# Fitting a nanobody to a PRC-barrel domain

A protein surface made of strands, loops and short helices sets a partner several chemical tasks at once. Backbone groups need hydrogen bonds to replace the water they give up, nonpolar side chains need neighbours of matching shape, and charges need solvent or a countercharge. The site considered here, on a PRC-barrel domain-containing protein from a Chloroflexota bacterium, presents all these features to a nanobody.

Target sequence: MVGDRMFEDETSVAWRAMPRHAPVVGADGAEIGTAETLLADDDEDIFHGIVLKRKPGGEKVEIPARRITRITTRRVVTDLGPSDAQALPAYKEK

Starting nanobody: QVQLQESGGGLVQAGGSLRLSCAASGSIFSLYDVGWYRQAPGKEREQVAGIYSDGSTDYADSVKGRFTISRDNDTVYLQMNSLKPEDTAVYYCAAKDTRGRSSEPFELYWGQGTQVTVSS

Backbone model:
């Protein structure tokens, strides 16, 4: 018995099928940016998280997989509150 | 697909302890991120503790120092000490497979819940 679930009418997908530039939402359902990159070990098939491009501002930060509650055909859902979303570590490109 | 069953709930006096268990069908539960959540009547469901595939744990501020999450091979536990009437809720375990087979949907799988009631 779960309470209300955001986006219950959307179809969940495997993490490899995350939509390109998917909207990423926080715990309150507000969009916090877009999903730019999967962070994963291809050899081990291990999902570590995503790179978020913040909205606004465009800064790239990391969201660990443990904070991602669902990936759908339309978006990435997280359990991040506003404080958590502001505290994400910067993503360093190589 | 994993199926989850909570147990260990019940009625306890304030200051008492309970130990909740979350058993999973399937042999690889240790590879899952698992959380304990609770929902009191009229309130939003909240996460109280998590244990993750990398071995890390976290806790809600309201339960730090009182609750301990742990796991063995196929069972995740929540040890709840120094219980308060405010801890009264239905407790749920939820899990997701972060190592994920590519065909399996990425979402939380929920148990049915176990009632915890703390009387003053």
């Amino acid at each position: 018995m779960v309470g209300d679930r955001m986006f219950e009418d959307e179809t969940s997908v495997a993490w490899r099928a995350m939509p390109r530039h998917a909207p990423v939402v926080g715990a309150d359902g507000a969009e916090i940016g877009t999903a730019e990159t999967l962070l994963a070990d291809d050899d081990e098939d291990i999902f570590h998280g995503i790179v978020l491009k913040r909205k606004p501002g465009g800064e790239k930060v990391e969201i660990p997989a443990r904070r991602i509650t669902r990936i759908t055909t339309r978006r990435v859902v997280t359990d991040l509150g506003p404080s958590d979303a502001q505290a994400l570590p910067a993503y360093k490109e190589k | 697909q994993v199926q989850l069953q909570e147990s260990g709930g019940g009625l306890v006096q304030a200051g008492g302890s309970l130990r909740l268990s979350c058993a999973a069908s399937g042999s690889i539960f240790s590879l899952y991120d698992v959380g304990w959540y609770r929902q009191a009547p009229g309130k939003e469901r909240e996460q109280v503790a998590g244990i993750y595939s990398d071995g890390s744990t976290d806790y809600a501020d309201s339960v730090k120092g009182r609750f301990t999450i742990s796991r063995d091979n196929d069972t995740v536990y929540l040890q709840m000490n120094s219980l308060k009437p405010e801890d009264t809720a239905v407790y749920y375990c939820a899990a997701k497979d972060t190592r994920g087979r590519s065909s399996e949907p990425f979402e939380l799988y929920w148990g049915q819940g176990t009632q915890v009631t703390v009387s003053s």

Residues are numbered sequentially along each chain, not by an antibody convention. All structures and binding effects here are computed rather than measured, and may be mistaken.

At the outset, the nanobody's CDR3 loop pairs with the target's backbone through T98, F106 and L108, while Y52 and D58 in CDR2 meet target R66. Each step alters the parent sequence, meaning the best design so far.

## 1. T98→Y, R101→G and E107→L

Following T98→Y, R101→G and E107→L in CDR3, predicted binding is greatly reduced. In the parent, T98 pairs with the backbone of target F47, R101 grazes target D45, and E107 forms a hydrogen bond to target S12 and a salt bridge with target R70. The variant has no reliable placement. Tyrosine may crowd the backbone pairing, and leucine cannot form a salt bridge, but the effects cannot be separated.

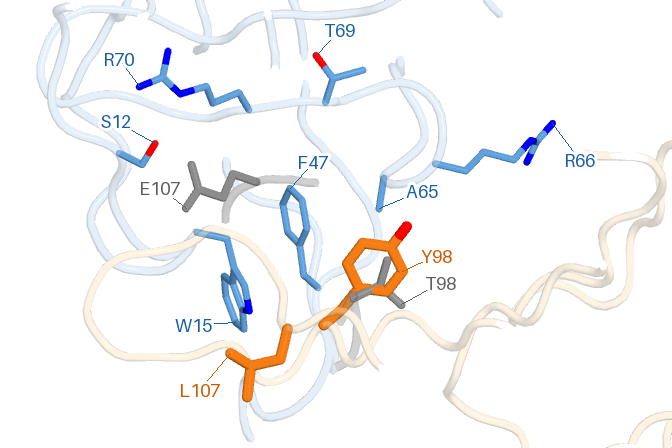
T98→Y and E107→L near target S12, F47 and R70, with old side chains in gray, new ones in orange and target residues in blue. Each close-up shows one of several predicted models, with close polar atoms joined by dashes; a bond that most other predictions lack is treated as absent in the text.

## 2. K96→R, R99→L and E104→G

Modeling suggests that, upon K96→R, R99→L and E104→G, the nanobody loses much of its affinity. K96 donates a hydrogen bond to the backbone of target I68, whereas R99 and E104 lie at the fringe of the CDR3 interface. No convincing complex emerges. Arginine keeps the charge at 96, but its longer reach and flat tip may not reproduce lysine's geometry. Glycine may also loosen the loop.

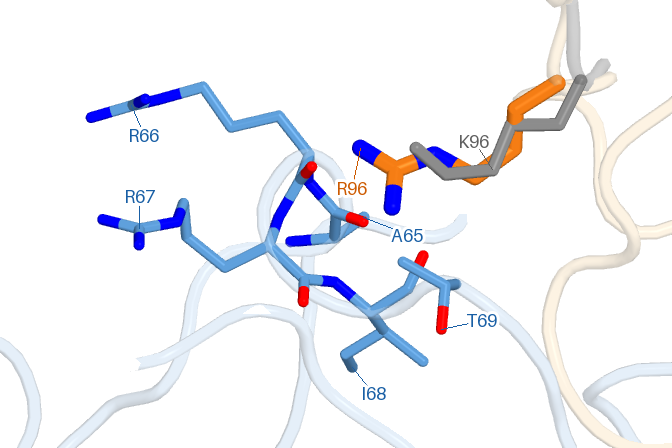
K96→R, laid onto the parent's pose, near target R66, I68 and T69.

## 3. Y52→R, R99→K and L108→G

For Y52→R, R99→K and L108→G, predicted binding is far lower. The parent's Y52 rests against target R66, and its L108 both packs on target T69 and pairs with its backbone. The variant's position is uncertain. Plausibly, arginine at 52 repels target R66 while glycine removes packing and frees the CDR3 backbone. The change at peripheral R99 at least conserves charge.

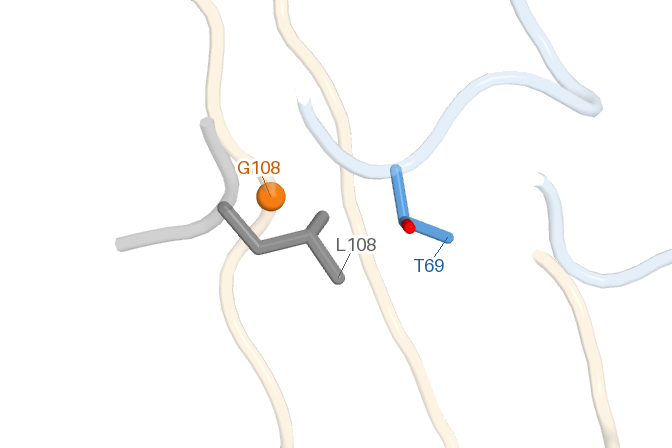
L108→G beside target T69.

## 4. K96→P, G100→H and P105→S

Modeled binding after K96→P, G100→H and P105→S is much worse than that of the parent sequence, with no dependable arrangement of the chains. Proline cannot supply the hydrogen bond from K96 to target I68. Serine gives up the rigid ring with which P105 packs on target S12. Histidine adds bulk where G100 only skims target W15 and D45. Any of these could contribute.

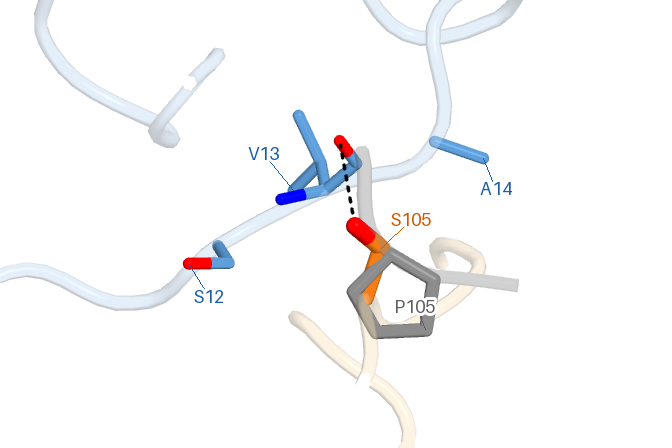
P105→S near target S12, V13 and A14.

## 5. Y52→Q, T98→V and G100→L

Against the parent sequence, the combination of Y52→Q, T98→V and G100→L is predicted to win on binding by a wide margin. Q52 still packs on target R66. Valine resembles threonine with a methyl in place of the hydroxyl, and V98 keeps the backbone pairing with target F47 while adding packing on target I46.

Where glycine made little contact, L100 packs on target W15, D45 and I46, and its backbone hydrogen-bonds to all of W15, R16 and D45. Burying this nonpolar patch probably helps seat the loop, although nanobody D54 now lies near the like charge of target E44. This variant becomes the parent.

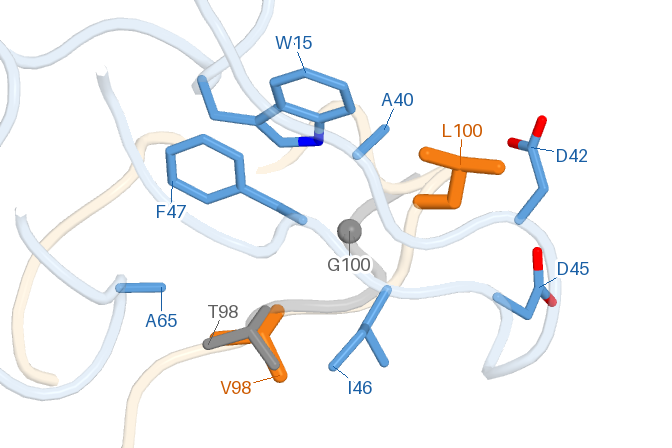
G100→L and T98→V near target W15, D45, I46 and F47, with the old nanobody laid onto the new pose.

## 6. Q52→Y

Following Q52→Y, which restores the original CDR2 residue, predicted binding is enhanced. Both side chains pack on target R66, but an aromatic ring offers arginine a broader face and a possible cation–π interaction. The close approach of nanobody D54 to target E44 also disappears. The gain in step 5 therefore appears to belong to V98 and L100, taken together. All three of Y52, V98 and L100 are carried forward.

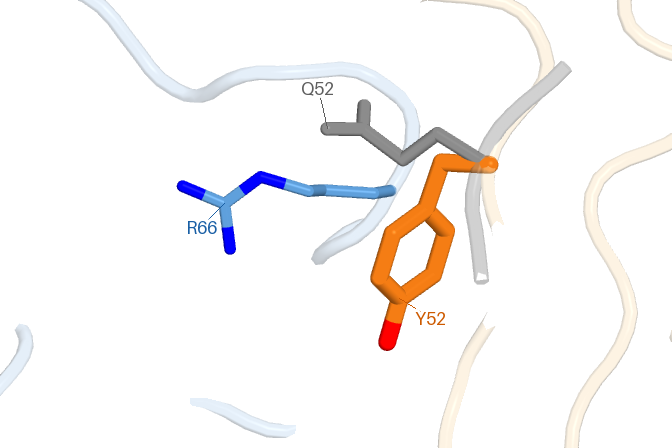
Q52→Y beside target R66.

## 7. S56→F, K96→W and L100→W

Modeling suggests that, upon S56→F, K96→W and L100→W, affinity falls steeply, and the complex cannot be placed with confidence. In this parent, K96 hydrogen-bonds to the backbone of target R66 and packs on target I68, while L100 fits against target W15, D42, D45 and I46. Tryptophan may be too large for either space. Phenylalanine adds further bulk in CDR2, where S56 just reaches target R66.

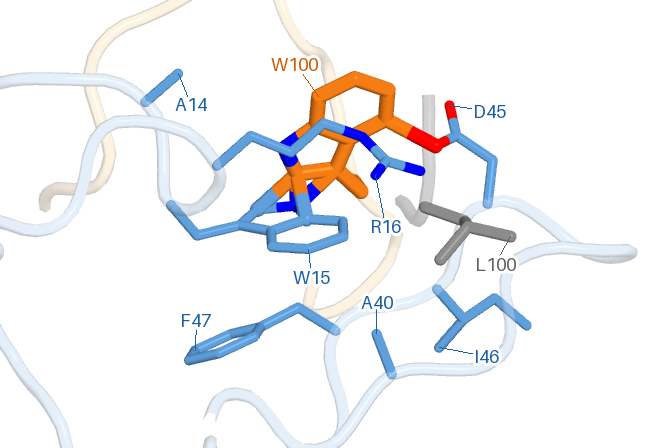
L100→W near target W15, D45 and I46.

## 8. E107→M

For E107→M, predicted binding is about steady. Methionine keeps the packing on target S12 but forfeits both the hydrogen bond to it and the salt bridge with target R70. Such polar contacts may be worth little overall, since glutamate must shed water to make them. The parent retains E107.

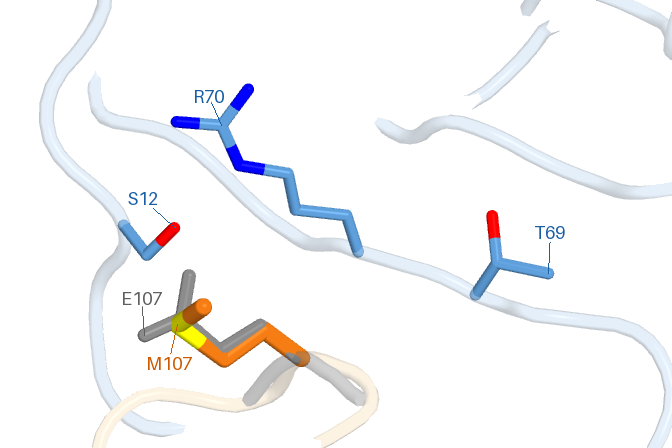
E107→M near target S12, T69 and R70.

## 9. Y52→W, S103→D and E107→A

Modeled binding after Y52→W, S103→D and E107→A is worse than that of the parent sequence. W52 still packs on target R66, and D103, like the serine before it, only brushes target A14. Alanine at 107 loses the polar contacts and, unlike methionine, the packing on target S12. That could explain the decline, though the other changes may share in it. A regained backbone hydrogen bond between nanobody L108 and target T69 does not compensate.

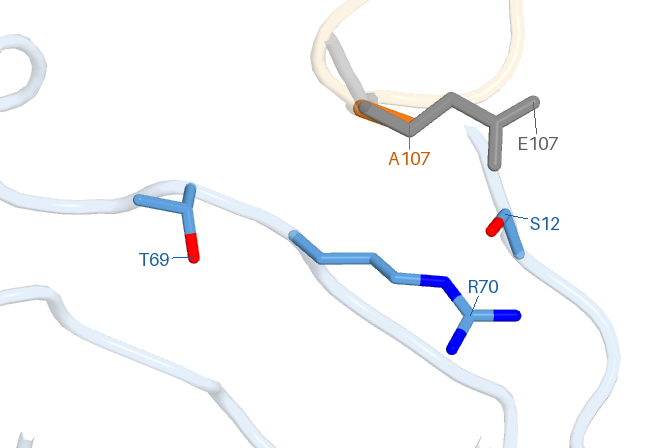
E107→A near target S12, T69 and R70.

## 10. R99→I, P105→Y and L108→Q

Against the parent sequence, the variant with R99→I, P105→Y and L108→Q likely loses heavily on binding. The parent's R99 hydrogen-bonds to target W15 through its backbone, P105 packs on target S12, and L108 has only slight contact with target T69. No trustworthy complex is obtained. Removing proline and introducing a β-branched isoleucine could reshape CDR3, but the cause is unresolved.

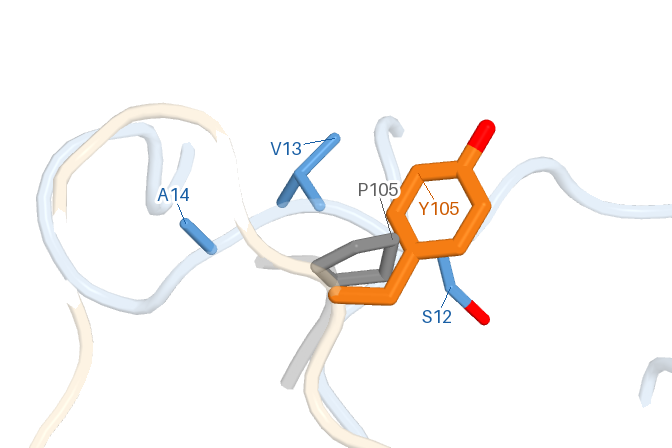
P105→Y near target S12, V13 and A14.

## 11. Y52→R, K96→R and F106→L

Following Y52→R, K96→R and F106→L, predicted binding is sharply reduced and the docking becomes uncertain. The parent's F106 packs among target W15, F47, I68, R70 and I71, and pairs with the backbone of target V13 and I71. Leucine probably underfills this pocket. However, the arginines also replace residues that contact target R66, and each has appeared in an earlier unfavorable combination.

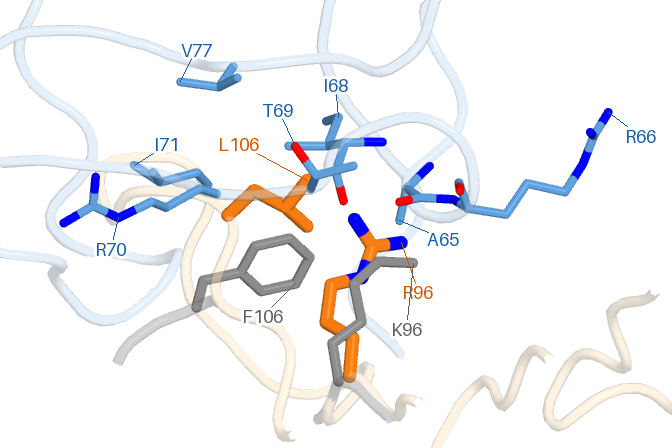
F106→L and K96→R, laid onto the parent's pose, near target R66, I68, R70 and I71.

## 12. S56→Y, V98→A and F106→W

Modeling suggests that, upon S56→Y, V98→A and F106→W, much of the affinity is lost, along with any well-defined binding mode. Alanine lacks the methyl groups with which V98 reaches target I46, and tryptophan may overfill the pocket that holds F106. Tyrosine enlarges a marginal contact with target R66. No single change can be assigned the loss.

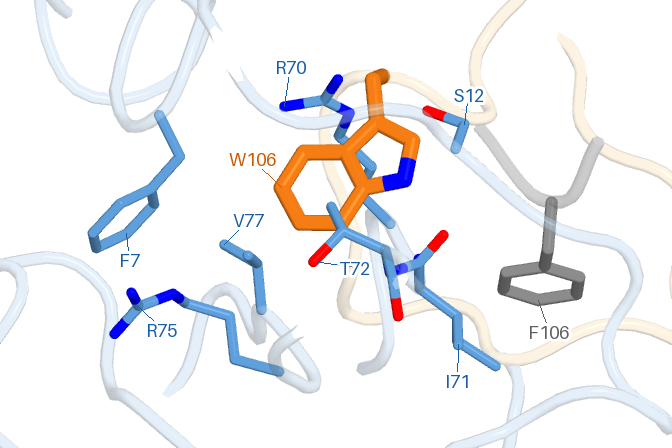
F106→W, laid onto the parent's pose, near target S12, R70 and I71.

## 13. V98→F

For V98→F, predicted binding is much lower. The new ring packs on target A65, but position 98 no longer packs on target I46 or pairs with target F47. The whole nanobody shifts: R99 loses its hydrogen bond to target W15, and L100 its packing on target W15 and D42. New framework contacts, including a hydrogen bond from Y37 to target D79, do not repay this. Phenylalanine seems too large to let the backbones meet here.

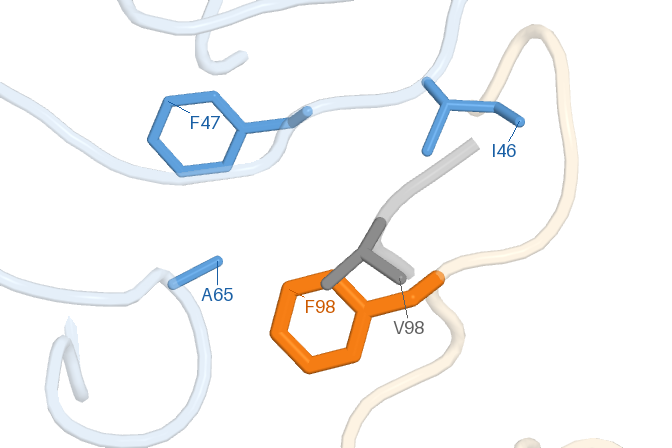
V98→F near target I46, F47 and A65.

## 14. S56→T, V98→S and L100→G

Modeled binding after S56→T, V98→S and L100→G is far worse than that of the parent sequence. T56 stays at the edge of target R66. S98 loses both the packing on target I46 and the pairing with target F47, and G100 keeps only a backbone hydrogen bond to target W15. Nanobody R99, S102 and E107 pick up packing elsewhere, evidently too little. The result fits the view that nonpolar side chains at 98 and 100 help hold the backbone in place.

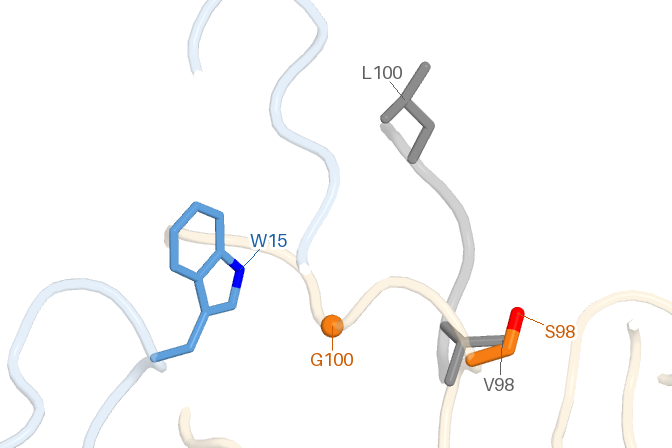
L100→G and V98→S near target W15, with the old nanobody laid onto the new pose.

## 15. D33→Y, K96→D and V98→L

Against the parent sequence, the set D33→Y, K96→D and V98→L likely loses badly on binding, and yields no credible complex. Aspartate reverses the charge at 96 and cannot donate lysine's hydrogen bond to the backbone of target R66. Leucine is longer than valine and may fit poorly beside target I46. In CDR1, tyrosine adds bulk where D33 lightly touches target A65 and R66. Their separate costs are unknown.

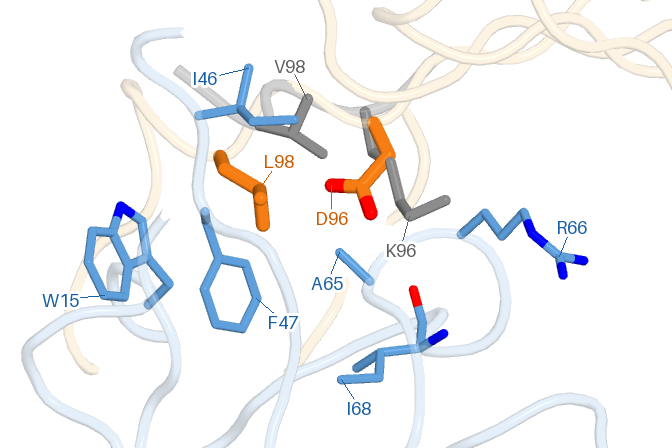
V98→L and K96→D, laid onto the parent's pose, near target I46, F47, R66 and I68.

## 16. S56→V, S103→R and L108→I

Following S56→V, S103→R and L108→I, predicted binding is greatly reduced, and the nanobody finds no settled position. The original residues make only glancing contact with target R66, A14 and T69, respectively. The contacts do not explain so large a loss, though an effect on loop shape is possible.

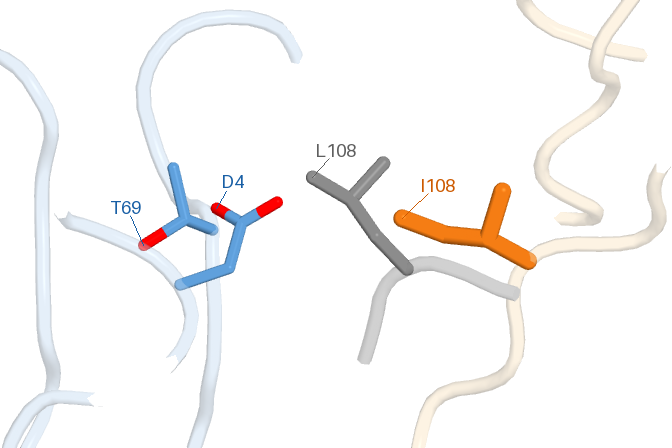
L108→I near target D4 and T69.

## 17. R101→Y

Modeling suggests that, upon R101→Y, the nanobody loses a great deal of affinity. R101 has no stable contact with the target, and tyrosine merely grazes target W15 and D45, yet nanobody V98 loses its packing on target I46. The effect may pass through the loop's conformation, or through removal of a positive charge near the acidic stretch around target D45.

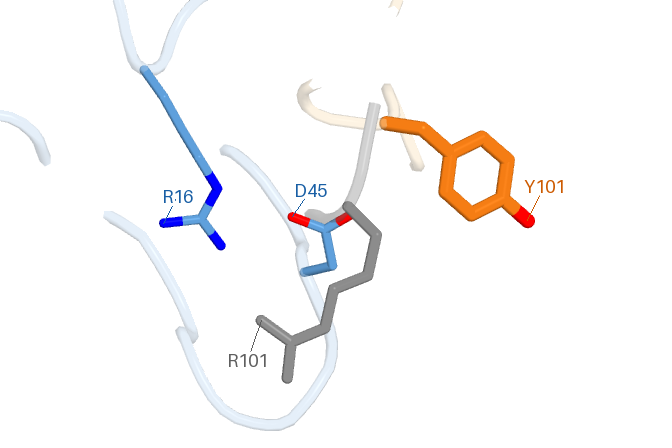
R101→Y near target R16 and D45.

## What the target asks of a binder

The best design is that of step 6. It differs from the start only by T98→V and G100→L, is predicted to bind far better, and has a confidently modeled interface.

Final nanobody: QVQLQESGGGLVQAGGSLRLSCAASGSIFSLYDVGWYRQAPGKEREQVAGIYSDGSTDYADSVKGRFTISRDNDTVYLQMNSLKPEDTAVYYCAAKDVRLRSSEPFELYWGQGTQVTVSS

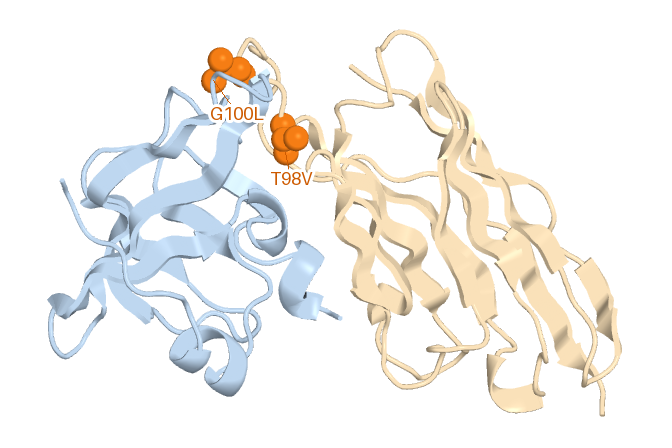
The final complex, with the target in pale blue, the nanobody in pale orange and the side chains that differ from the start as orange spheres.

The predictions favor a CDR3 that pairs with the target's backbone and supports that pairing with well-sized nonpolar side chains. Position 98 suits a compact, β-branched valine against target I46, and position 100 a leucine against target W15, D45 and I46. F106 occupies the pocket lined by target W15, F47, I68 and I71, K96 supplies a hydrogen-bond donor to the backbone of target R66, and P105 rests on target S12. No variant replacing these last three improves predicted binding, although each carries other changes as well.

In CDR2, the models prefer tyrosine to glutamine at 52 against target R66, alongside the salt bridge from D58. Position 107 accepts glutamate or methionine, suggesting that reach toward target S12 matters more than charge.

The predictions argue against an aromatic ring at 98, against cutting 98 and 100 back to small residues, and against tyrosine in place of R101. They also counsel caution at the rim, where residues with almost no target contact can still matter to modeled binding.